Fitting a nanobody to the protein component of ribonuclease P

How does a binder grip a surface that is both charged and greasy? This site on the ribonuclease P protein component of Vagococcus lutrae mixes lysines, arginines and a glutamate with nonpolar side chains. Covering nonpolar surface is generally favorable, but any polar group stripped of water along the way needs a new partner.

Target sequence: MKKKFRIKQEKEFREIMQLKNSFANRHLIIYIRHHNQYHHPRVGLSVGKKLGNAVKRNQVKRYLRQAMQGVFAELPPDIDIILIARPQAANLSYYEMEKNLHHVLRLADIWKDKQ

Starting nanobody: QVQLQESGGGLVQAGGSLRLSCAASGNTSGIFDMGWYRQAPGKERELVASIISPQIIEYADSVKGRFTISRDNAKNTVYLQMNSLKPEDTAVYYCAAEAVVLSSDGYPRYDPYRYWGQGTQVTVSS

In silico complex, binder last:
């Protein structure tokens, strides 16, 4: 995912989180800001040390980046999303991770299942 | 930075009911899970019920069908309705909450400290 589509600054994380527009399931948490000034989706990703060692955290990050790329074109065009993995996500397969991502996006009303 | 205050415990006869409440105060932004754990003397603390939203609730098998968890997000309060109580339900009941905070590296993460209340005693007599 290209650098311009990433959220990585603490100030931006804080601003988005302060809106309190958030959704969660057992594995994932998202924070959302609509109508960003960039006019394309942006994604910030967080996988904390409680989830596992560096190898496990990097695997989870890779899975979530790939799953997010699969939905990116269908997201609202001016949305910011902060995606946070809960420790319970550590042992999910890619398919389970993708299903959990779709589920939390549906809770936020920004995703519709294709089938 | 978050304080949890339980109420509603007490003594009740088997078959009776109690309703526990837990109010969160302080910096409650970023709280997601709230729930109840219990600990009987000489036993490990165990999950009773937890709630993220009305659609995402977990119960211990031993309480399914008897206990109901609910949440009032406006008041940052979680409730546990306990029906058909048994002597085996006798324990200290603890409220718990998990939250997301900005960590020292500037990223939003689960708070490394899970928040706990002081506990409320529930005693079920036969």
């Amino acid at each position: 995912m290209k650098k311009k589509f990433r959220i990585k600054q603490e100030k931006e994380f804080r601003e988005i989180m302060q809106l309190k527009n958030s959704f969660a399931n057992r594995h994932l948490i998202i924070y959302i800001r609509h109508h960003n000034q960039y006019h394309h989706p942006r994604v910030g990703l967080s996988v904390g040390k409680k989830l596992g060692n560096a190898v496990k955290r990097n695997q989870v990050k890779r899975y979530l980046r790939q799953a997010m790329q699969g939905v990116f074109a269908e997201l609202p065009p001016d949305i910011d999303i902060i995606l946070i993995a809960r420790p319970q996500a550590a042992n999910l397969s890619y398919y389970e991770m993708e299903k959990n991502l779709h589920h939390v996006l549906r809770l936020a009303d920004i995703w519709k299942d294709k089938q | 930075q978050v304080q949890l205050q339980e109420s509603g415990g007490g003594l009740v006869q088997a078959g009776g009911s109690l309703r526990l409440s837990c109010a969160a105060s302080g910096n409650t932004s970023g709280i997601f899970d709230m729930g109840w754990y219990r600990q009987a003397p000489g036993k490990e603390r165990e999950l009773v019920a937890s709630i993220i939203s009305p659609q995402i609730i977990e119960y211990a098998d031993s309480v399914k069908g008897r206990f109901t968890i609910s949440r009032d997000n406006a008041k940052n309060t979680v409730y546990l309705q306990m029906n058909s109580l048994k002597p085996e339900d006798t324990a200290v009941y603890y409220c718990a909450a998990e939250a997301v905070v900005l960590s020292s590296d500037g990223y939003p993460r689960y708070d490394p400290y899970r928040y706990w209340g002081q506990g409320t005693q529930v005693t079920v007599s036969s």

Every structure here is computed, and every effect rests on a model's assessment of the interface, with nothing measured. Residues are numbered sequentially along each chain, not by an antibody scheme. Each trial changes the parent sequence, meaning the best nanobody so far.

At the start, Phe32 in the binder's CDR1 loop lies against target Ser22, Ala24, Ile29 and Tyr31. Binder Asp33 and Glu98 form salt bridges with target Arg86, and Glu58 in CDR2 pairs with target Arg26. The long CDR3 loop reaches across target Phe13, Met17 and Ile84.

Trial 1. What does Pro108Ala do in CDR3?

Result: It is predicted to be helpful and is carried forward. The proline touches target Phe13, Met17 and Ile84, with a backbone hydrogen bond to Ser46, whereas the alanine rests against target Glu10. The binder shifts, and its Tyr110 now meets target Phe13, Met17 and Ser46. Removing the rigid ring may let the loop settle differently.

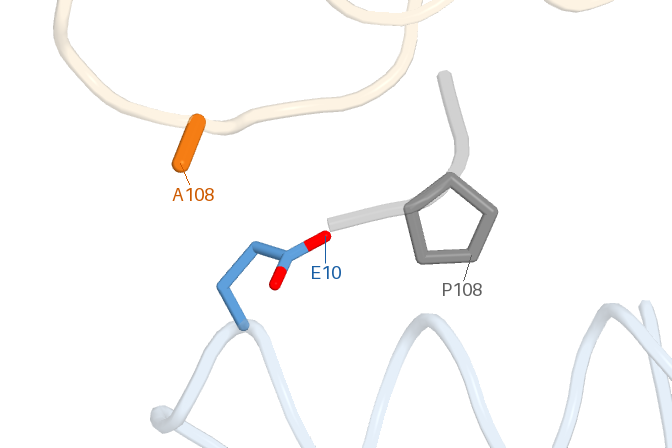
Pro108Ala near target Glu10, with the old binder laid onto the new pose, the old side chain gray, the new one orange and the target blue. Only one of the repeated predictions is pictured each time, with dashes for its possible hydrogen bonds; a bond that most other predictions lack is treated as absent in the text.

Trial 2. What follows from combining Asp33Glu, Ala108Val, Tyr110Arg and Tyr113Ala?

Result: The set is expected to reduce affinity. Arg110 forms a salt bridge with target Glu10 but gives up the tyrosine's contacts with Phe13, Met17 and Ser46. Val108 moves to target Met17, and Glu33 reaches target Arg26 as well as Arg86. Trading nonpolar contact for charge may be costly, though no change is isolated.

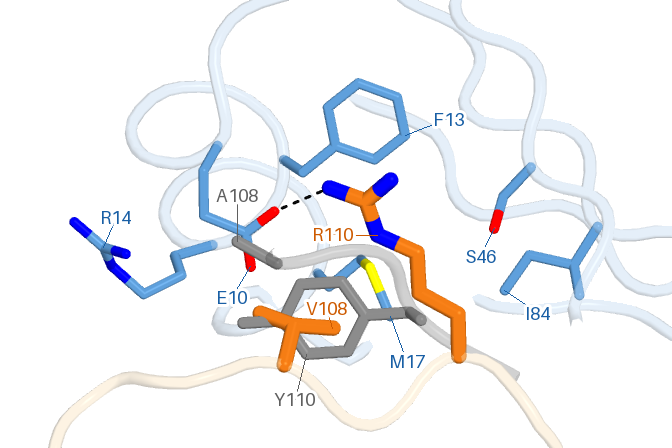
Tyr110Arg and Ala108Val near target Glu10, Phe13 and Met17.

Trial 3. How about Asp33Gln, Ile52Met, Tyr107Glu and Asp111Tyr?

Result: Together they are predicted to be very harmful. In the parent sequence, Asp33 pairs with target Arg86, Ile52 lies on target Ala24 and Asn25, and Asp111 hydrogen-bonds to the backbone of target Gly48. The variant cannot be placed reliably, so we cannot say which disturbance matters.

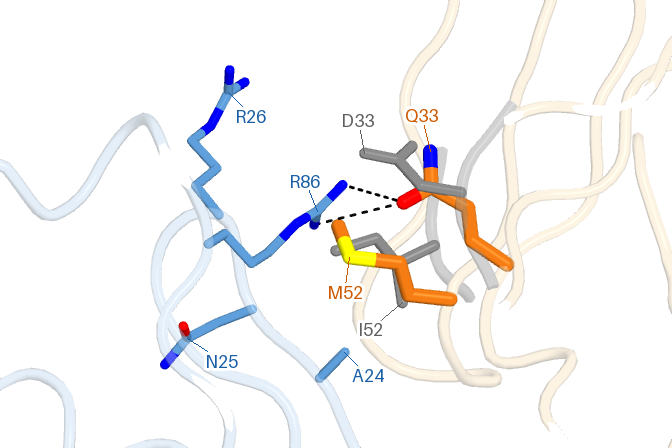
Ile52Met and Asp33Gln with target Ala24, Asn25, Arg26 and Arg86.

Trial 4. What does the larger ring of Tyr113Trp bring?

Result: A large reduction in affinity is expected. The tyrosine only grazes target Lys50, yet with tryptophan the model finds no dependable binding arrangement. That faint original contact does not explain the effect.

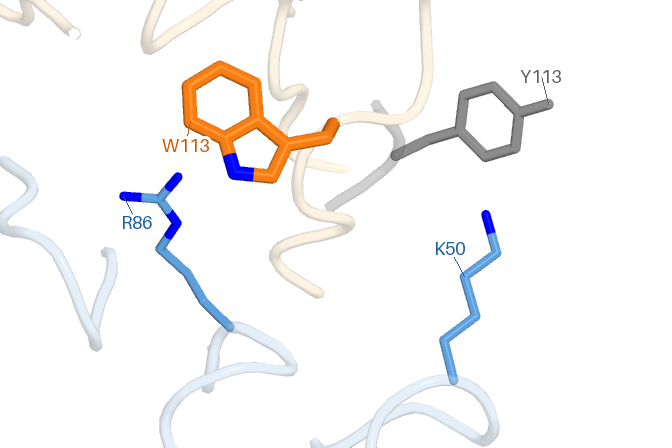
Tyr113Trp laid onto the earlier design's pose, with target Lys50 and Arg86.

Trial 5. Where do Phe32Tyr, Asp105Ala, Tyr110Val and Asp111Thr take us?

Result: The combination is predicted to be very harmful. Tyr32 gains hydrogen bonds to target Ser22 and Tyr31, but Val110 sits on target Ile84 and Pro87, away from Phe13, Met17 and Ser46. Thr111 lacks the bond to target Gly48, and binder Val100 loses nonpolar contacts. A displaced CDR3 is a plausible cause.

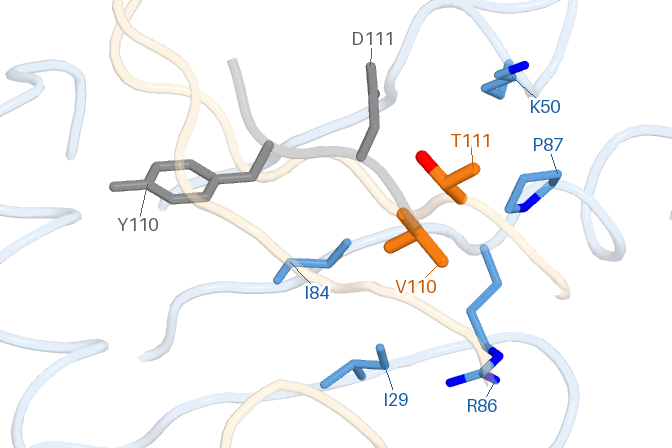
Tyr110Val and Asp111Thr with target Lys50, Ile84 and Pro87, the old binder laid onto the new pose.

Trial 6. What does Asp33Glu do alone?

Result: It is expected to reduce affinity sharply. The longer acid keeps the salt bridge to target Arg86 and adds Arg26, while binder Ile56 leaves target Leu107. These contacts hardly account for so large a penalty, but they warn us that an added salt bridge need not be a gain.

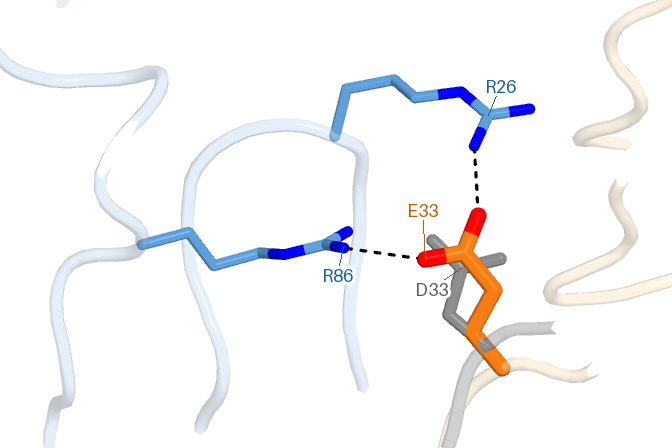
Asp33Glu with target Arg26 and Arg86.

Trial 7. How does the loop respond to Ala108Gln?

Result: The change is predicted to be harmful. Alanine sits against target Glu10, while the longer glutamine merely brushes it. A small side chain may let this part of the loop approach more closely.

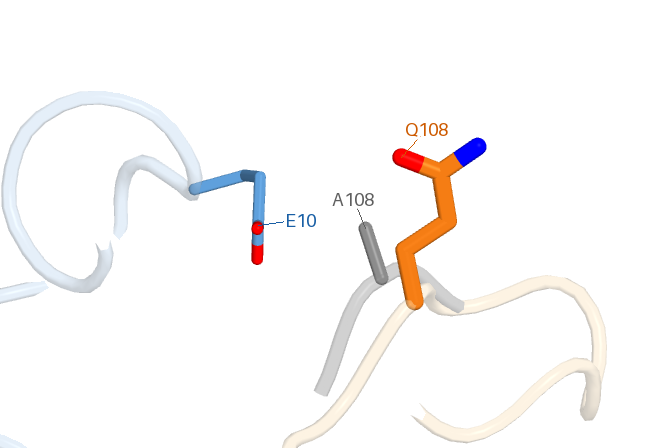
Ala108Gln beside target Glu10.

Trial 8. What if an acid becomes an aromatic, as in Asp33Trp?

Result: Affinity is expected to fall. The salt bridge to target Arg86 disappears, and tryptophan finds no lasting partner. The binder shifts, bringing CDR1 to target Gln18, Lys20 and Tyr31 while its Glu58 parts from target Arg26. The acid may help set the binder's orientation.

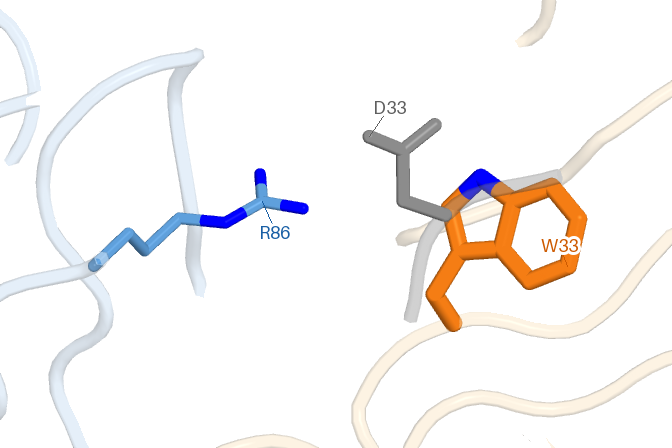
Asp33Trp with target Arg86.

Trial 9. What comes of Glu58Ser, Leu102Phe, Tyr110Val and Tyr113Arg?

Result: These changes are predicted to be very harmful. They remove the acid facing target Arg26 and the ring covering target Phe13 and Met17, and put a positive charge at a position near target Lys50. Any of this could matter, but the modelled complex is too uncertain to supply new contacts.

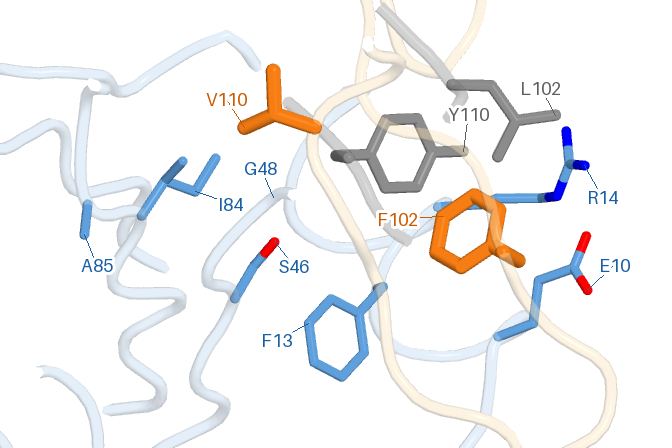
Tyr110Val and Leu102Phe with target Glu10, Phe13, Arg14 and Ile84.

Trial 10. And Phe32His, Asp33Glu, Leu102Gly and Ala108Asp?

Result: The group is expected to reduce affinity greatly. Asp108 leaves target Glu10 for a salt bridge with target Lys61, and His32 loses the phenylalanine's contact with target Arg86. Glu33 again spans target Arg26 and Arg86. Since Asp33Glu alone carries a large predicted penalty, the other changes are hard to judge.

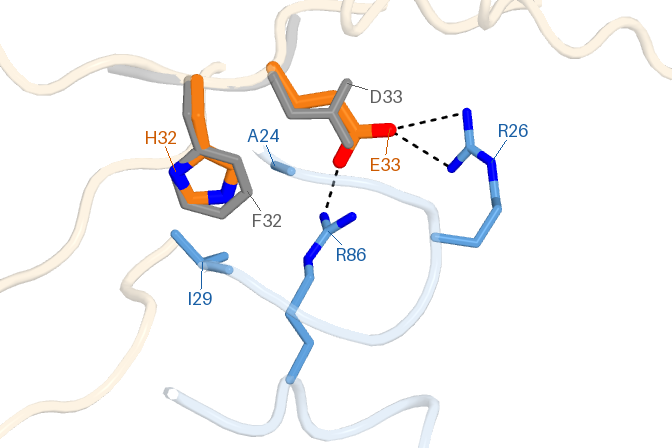
Phe32His and Asp33Glu with target Ala24, Arg26, Ile29 and Arg86.

Trial 11. How does Ala108Gln fare alongside Ile52Val and Tyr113Phe?

Result: The trio is predicted to be very harmful. Gln108 now hydrogen-bonds to the backbone of target Lys8 and touches Gln9, Glu10 and Phe13. The shorter Val52 keeps target Ala24 but loses Asn25, and Phe113 still only skims target Lys50. The contacts leave the size of the loss unexplained.

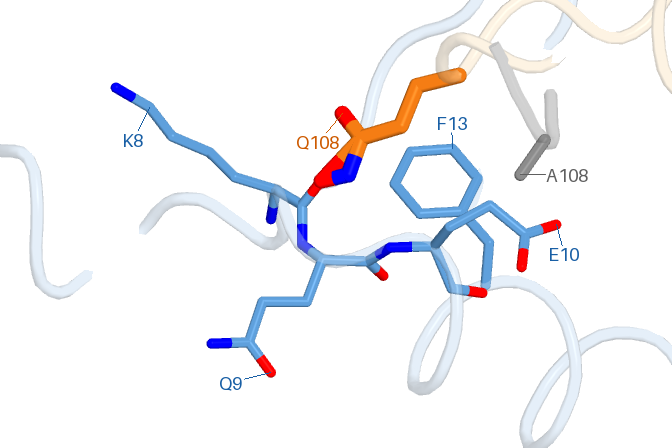
Ala108Gln with target Lys8, Gln9, Glu10 and Phe13, the old binder laid onto the new pose.

Trial 12. What should we expect from Phe32Ile, Arg109Asp, Asp111Asn and Tyr113Phe?

Result: They are expected to reduce affinity. Ile32 keeps target Ile29 but loses Ala24 and Arg86. Asp109 forms no salt bridge despite nearby target Lys49, and Asn111 bonds to the backbone of that lysine instead of target Gly48. Losing the broad ring at binder position 32 may contribute.

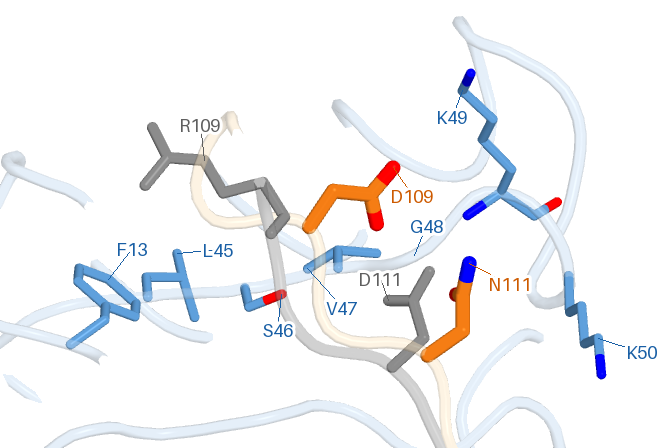
Asp111Asn and Arg109Asp with target Ser46, Gly48, Lys49 and Lys50.

Trial 13. What happens with Asp33Glu, Glu98Trp, Tyr107Arg and Tyr110Val?

Result: The set is predicted to be helpful, and all four changes join Ala108 in the parent sequence. Val110 drops the tyrosine's hydrogen bond to target Glu10, keeps Phe13, Met17 and Ser46, and adds Ile84. Arg107 bonds to target Glu10 through its backbone, where Tyr107 has no stable contact. Binder Leu102 settles onto target Glu10, Phe13 and Arg14, although binder Val100 loses contacts.

Trp98 gives up the salt bridge to target Arg86, while Glu33 pairs with that arginine without reaching Arg26. Perhaps removing one acid makes room for lengthening the other. No change can take sole credit, and the earlier showings of Asp33Glu and Tyr110Val suggest that context matters.

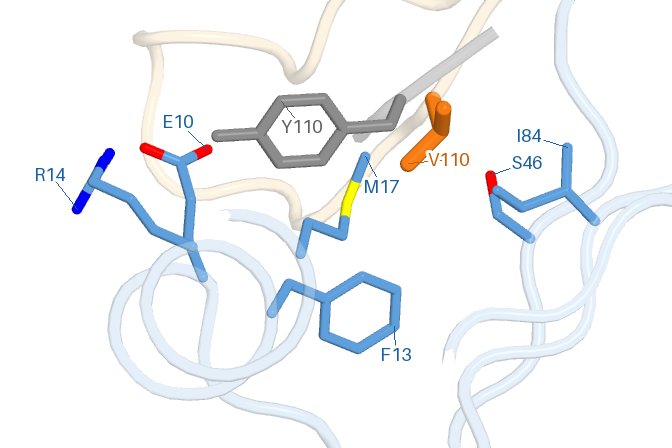
Tyr110Val among target Phe13, Met17, Ser46 and Ile84.

Trial 14. What do Ile56Val, Pro112Val and Tyr113Asn do to this parent sequence?

Result: They are expected to enhance affinity, and all are kept. Val56 trades target Asn25 for Leu107, a better chemical match for a nonpolar side chain. Val112 stays on target Pro87, Asn113 hydrogen-bonds to target Lys50 where tyrosine simply leans on it, and binder Val100 regains target Met17. The benefit may be shared among them.

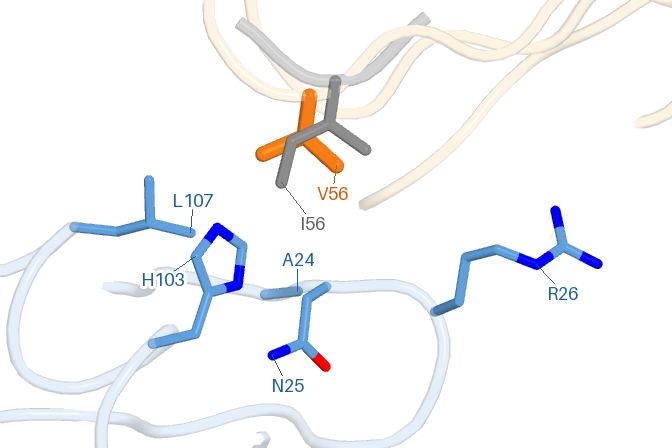
Ile56Val with target Asn25, His103 and Leu107.

Trial 15. What is the effect of Phe32His, Glu58Ile and Val112Ile?

Result: It is predicted to be harmful. His32 hydrogen-bonds to target Arg86, and Ile112 extends from target Pro87 to Ile29, Arg86 and Lys50. However, Ile58 cannot form the salt bridge to target Arg26, and binder Val100 leaves target Met17 and Tyr31. The losses may outweigh the gains.

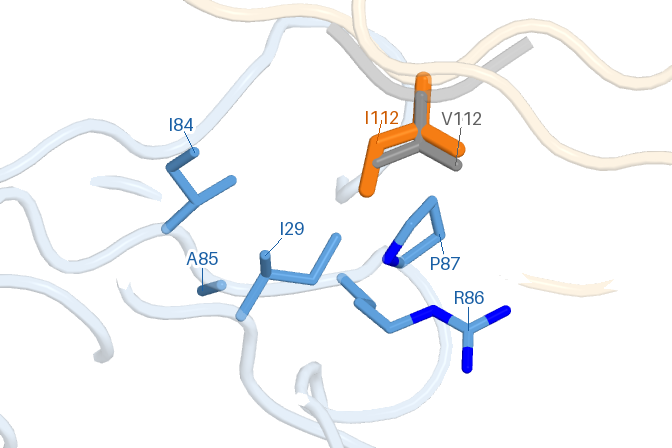
Val112Ile with target Ile29, Arg86 and Pro87.

Trial 16. What does an added hydroxyl do in Phe32Tyr?

Result: Reduced affinity is expected. The ring stays on target Ile29 and Arg86 and gains a hydrogen bond to the arginine, but binder Glu58 and Asp111 fit less closely against target Arg26 and Gly48, respectively. The new bond may not repay the cost of accommodating a polar group.

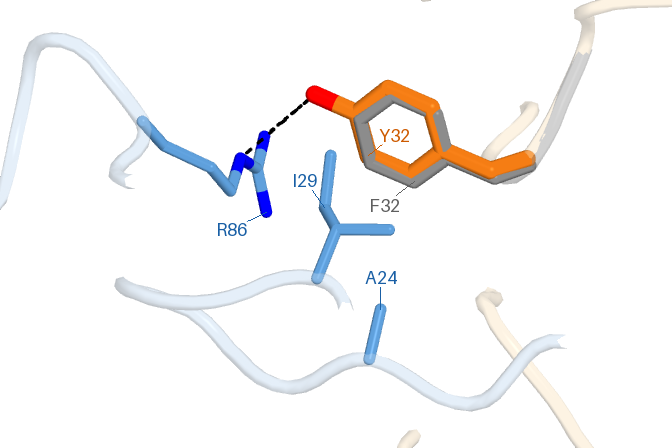
Phe32Tyr with target Ala24, Ile29 and Arg86.

Trial 17. What happens when Glu58Gln removes a charge?

Result: The change is predicted to be harmless, with no clear gain, so the parent sequence keeps Glu58. Glutamine still lies against target Arg26 without the salt bridge, suggesting that the charge pairing adds little here.

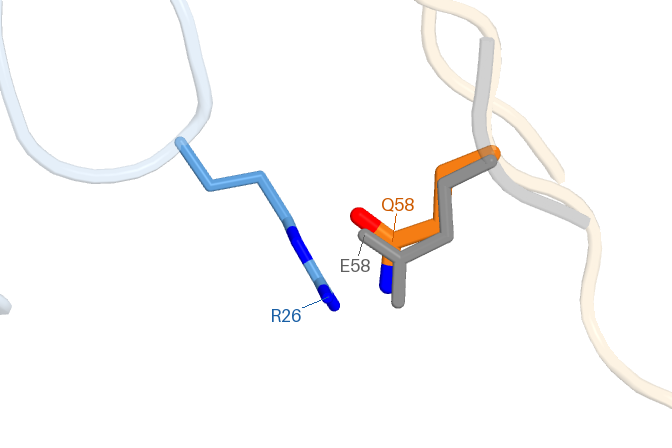
Glu58Gln beside target Arg26.

Trial 18. How do Ser29Thr, Val100Ile and Gly106Lys play out?

Result: They are expected to reduce affinity greatly. Lys106 loses the glycine's backbone hydrogen bond to target Glu10, and binder Ser103 also lets go of that glutamate. Ile100 moves from target Met17 and Tyr31 to Ile29, while Thr29 loses a faint touch on target Lys20. Glycine may permit a turn that lysine disfavors, though it is not tested alone.

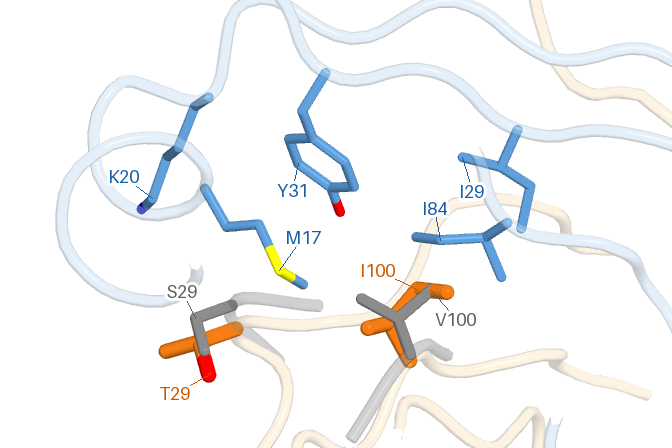
Val100Ile and Ser29Thr with target Met17, Lys20, Ile29 and Tyr31.

The best design is the one from trial 14, predicted to bind far better than the start, with a confidently modelled interface. It carries Asp33Glu, Ile56Val, Glu98Trp, Tyr107Arg, Pro108Ala, Tyr110Val, Pro112Val and Tyr113Asn.

Final nanobody: QVQLQESGGGLVQAGGSLRLSCAASGNTSGIFEMGWYRQAPGKERELVASIISPQVIEYADSVKGRFTISRDNAKNTVYLQMNSLKPEDTAVYYCAAWAVVLSSDGRARVDVNRYWGQGTQVTVSS

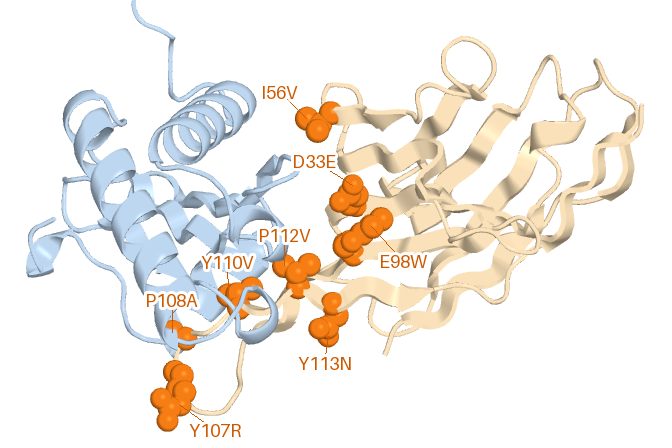
The final complex, with the target pale blue, the binder pale orange and side chains that differ from the start as orange spheres.

What, then, does this target want? The predictions favor a CDR3 that covers target Phe13, Met17 and Ile84 with aliphatic side chains, here Val100, Leu102 and Val110, and uses its backbone for polar contacts. Binder Gly106, Arg107 and a small Ala108 offer backbone hydrogen bonds to target Glu10, as Val110 does to target Ser46. Further along, polar Asp111 and Asn113 meet the backbone of target Lys49 and target Lys50, respectively, while nonpolar Val112 covers target Pro87.

In the other loops, the predictions favor phenylalanine at binder position 32 against target Ile29 and Arg86, an acid at 33 paired with that arginine, and aliphatic residues at 52 and 56. Binder position 58 accepts glutamate or glutamine against target Arg26.

They argue against a polar ring at binder position 32, proline or glutamine at 108, and tryptophan at 33 or 113, and they suggest caution in disturbing Val100 and Gly106. Glu33 and Val110 are favored only in the company of Trp98 and Arg107, so those changes are best kept together. Extra salt bridges and hydrogen bonds do not by themselves promise higher predicted affinity, even on so charged a surface.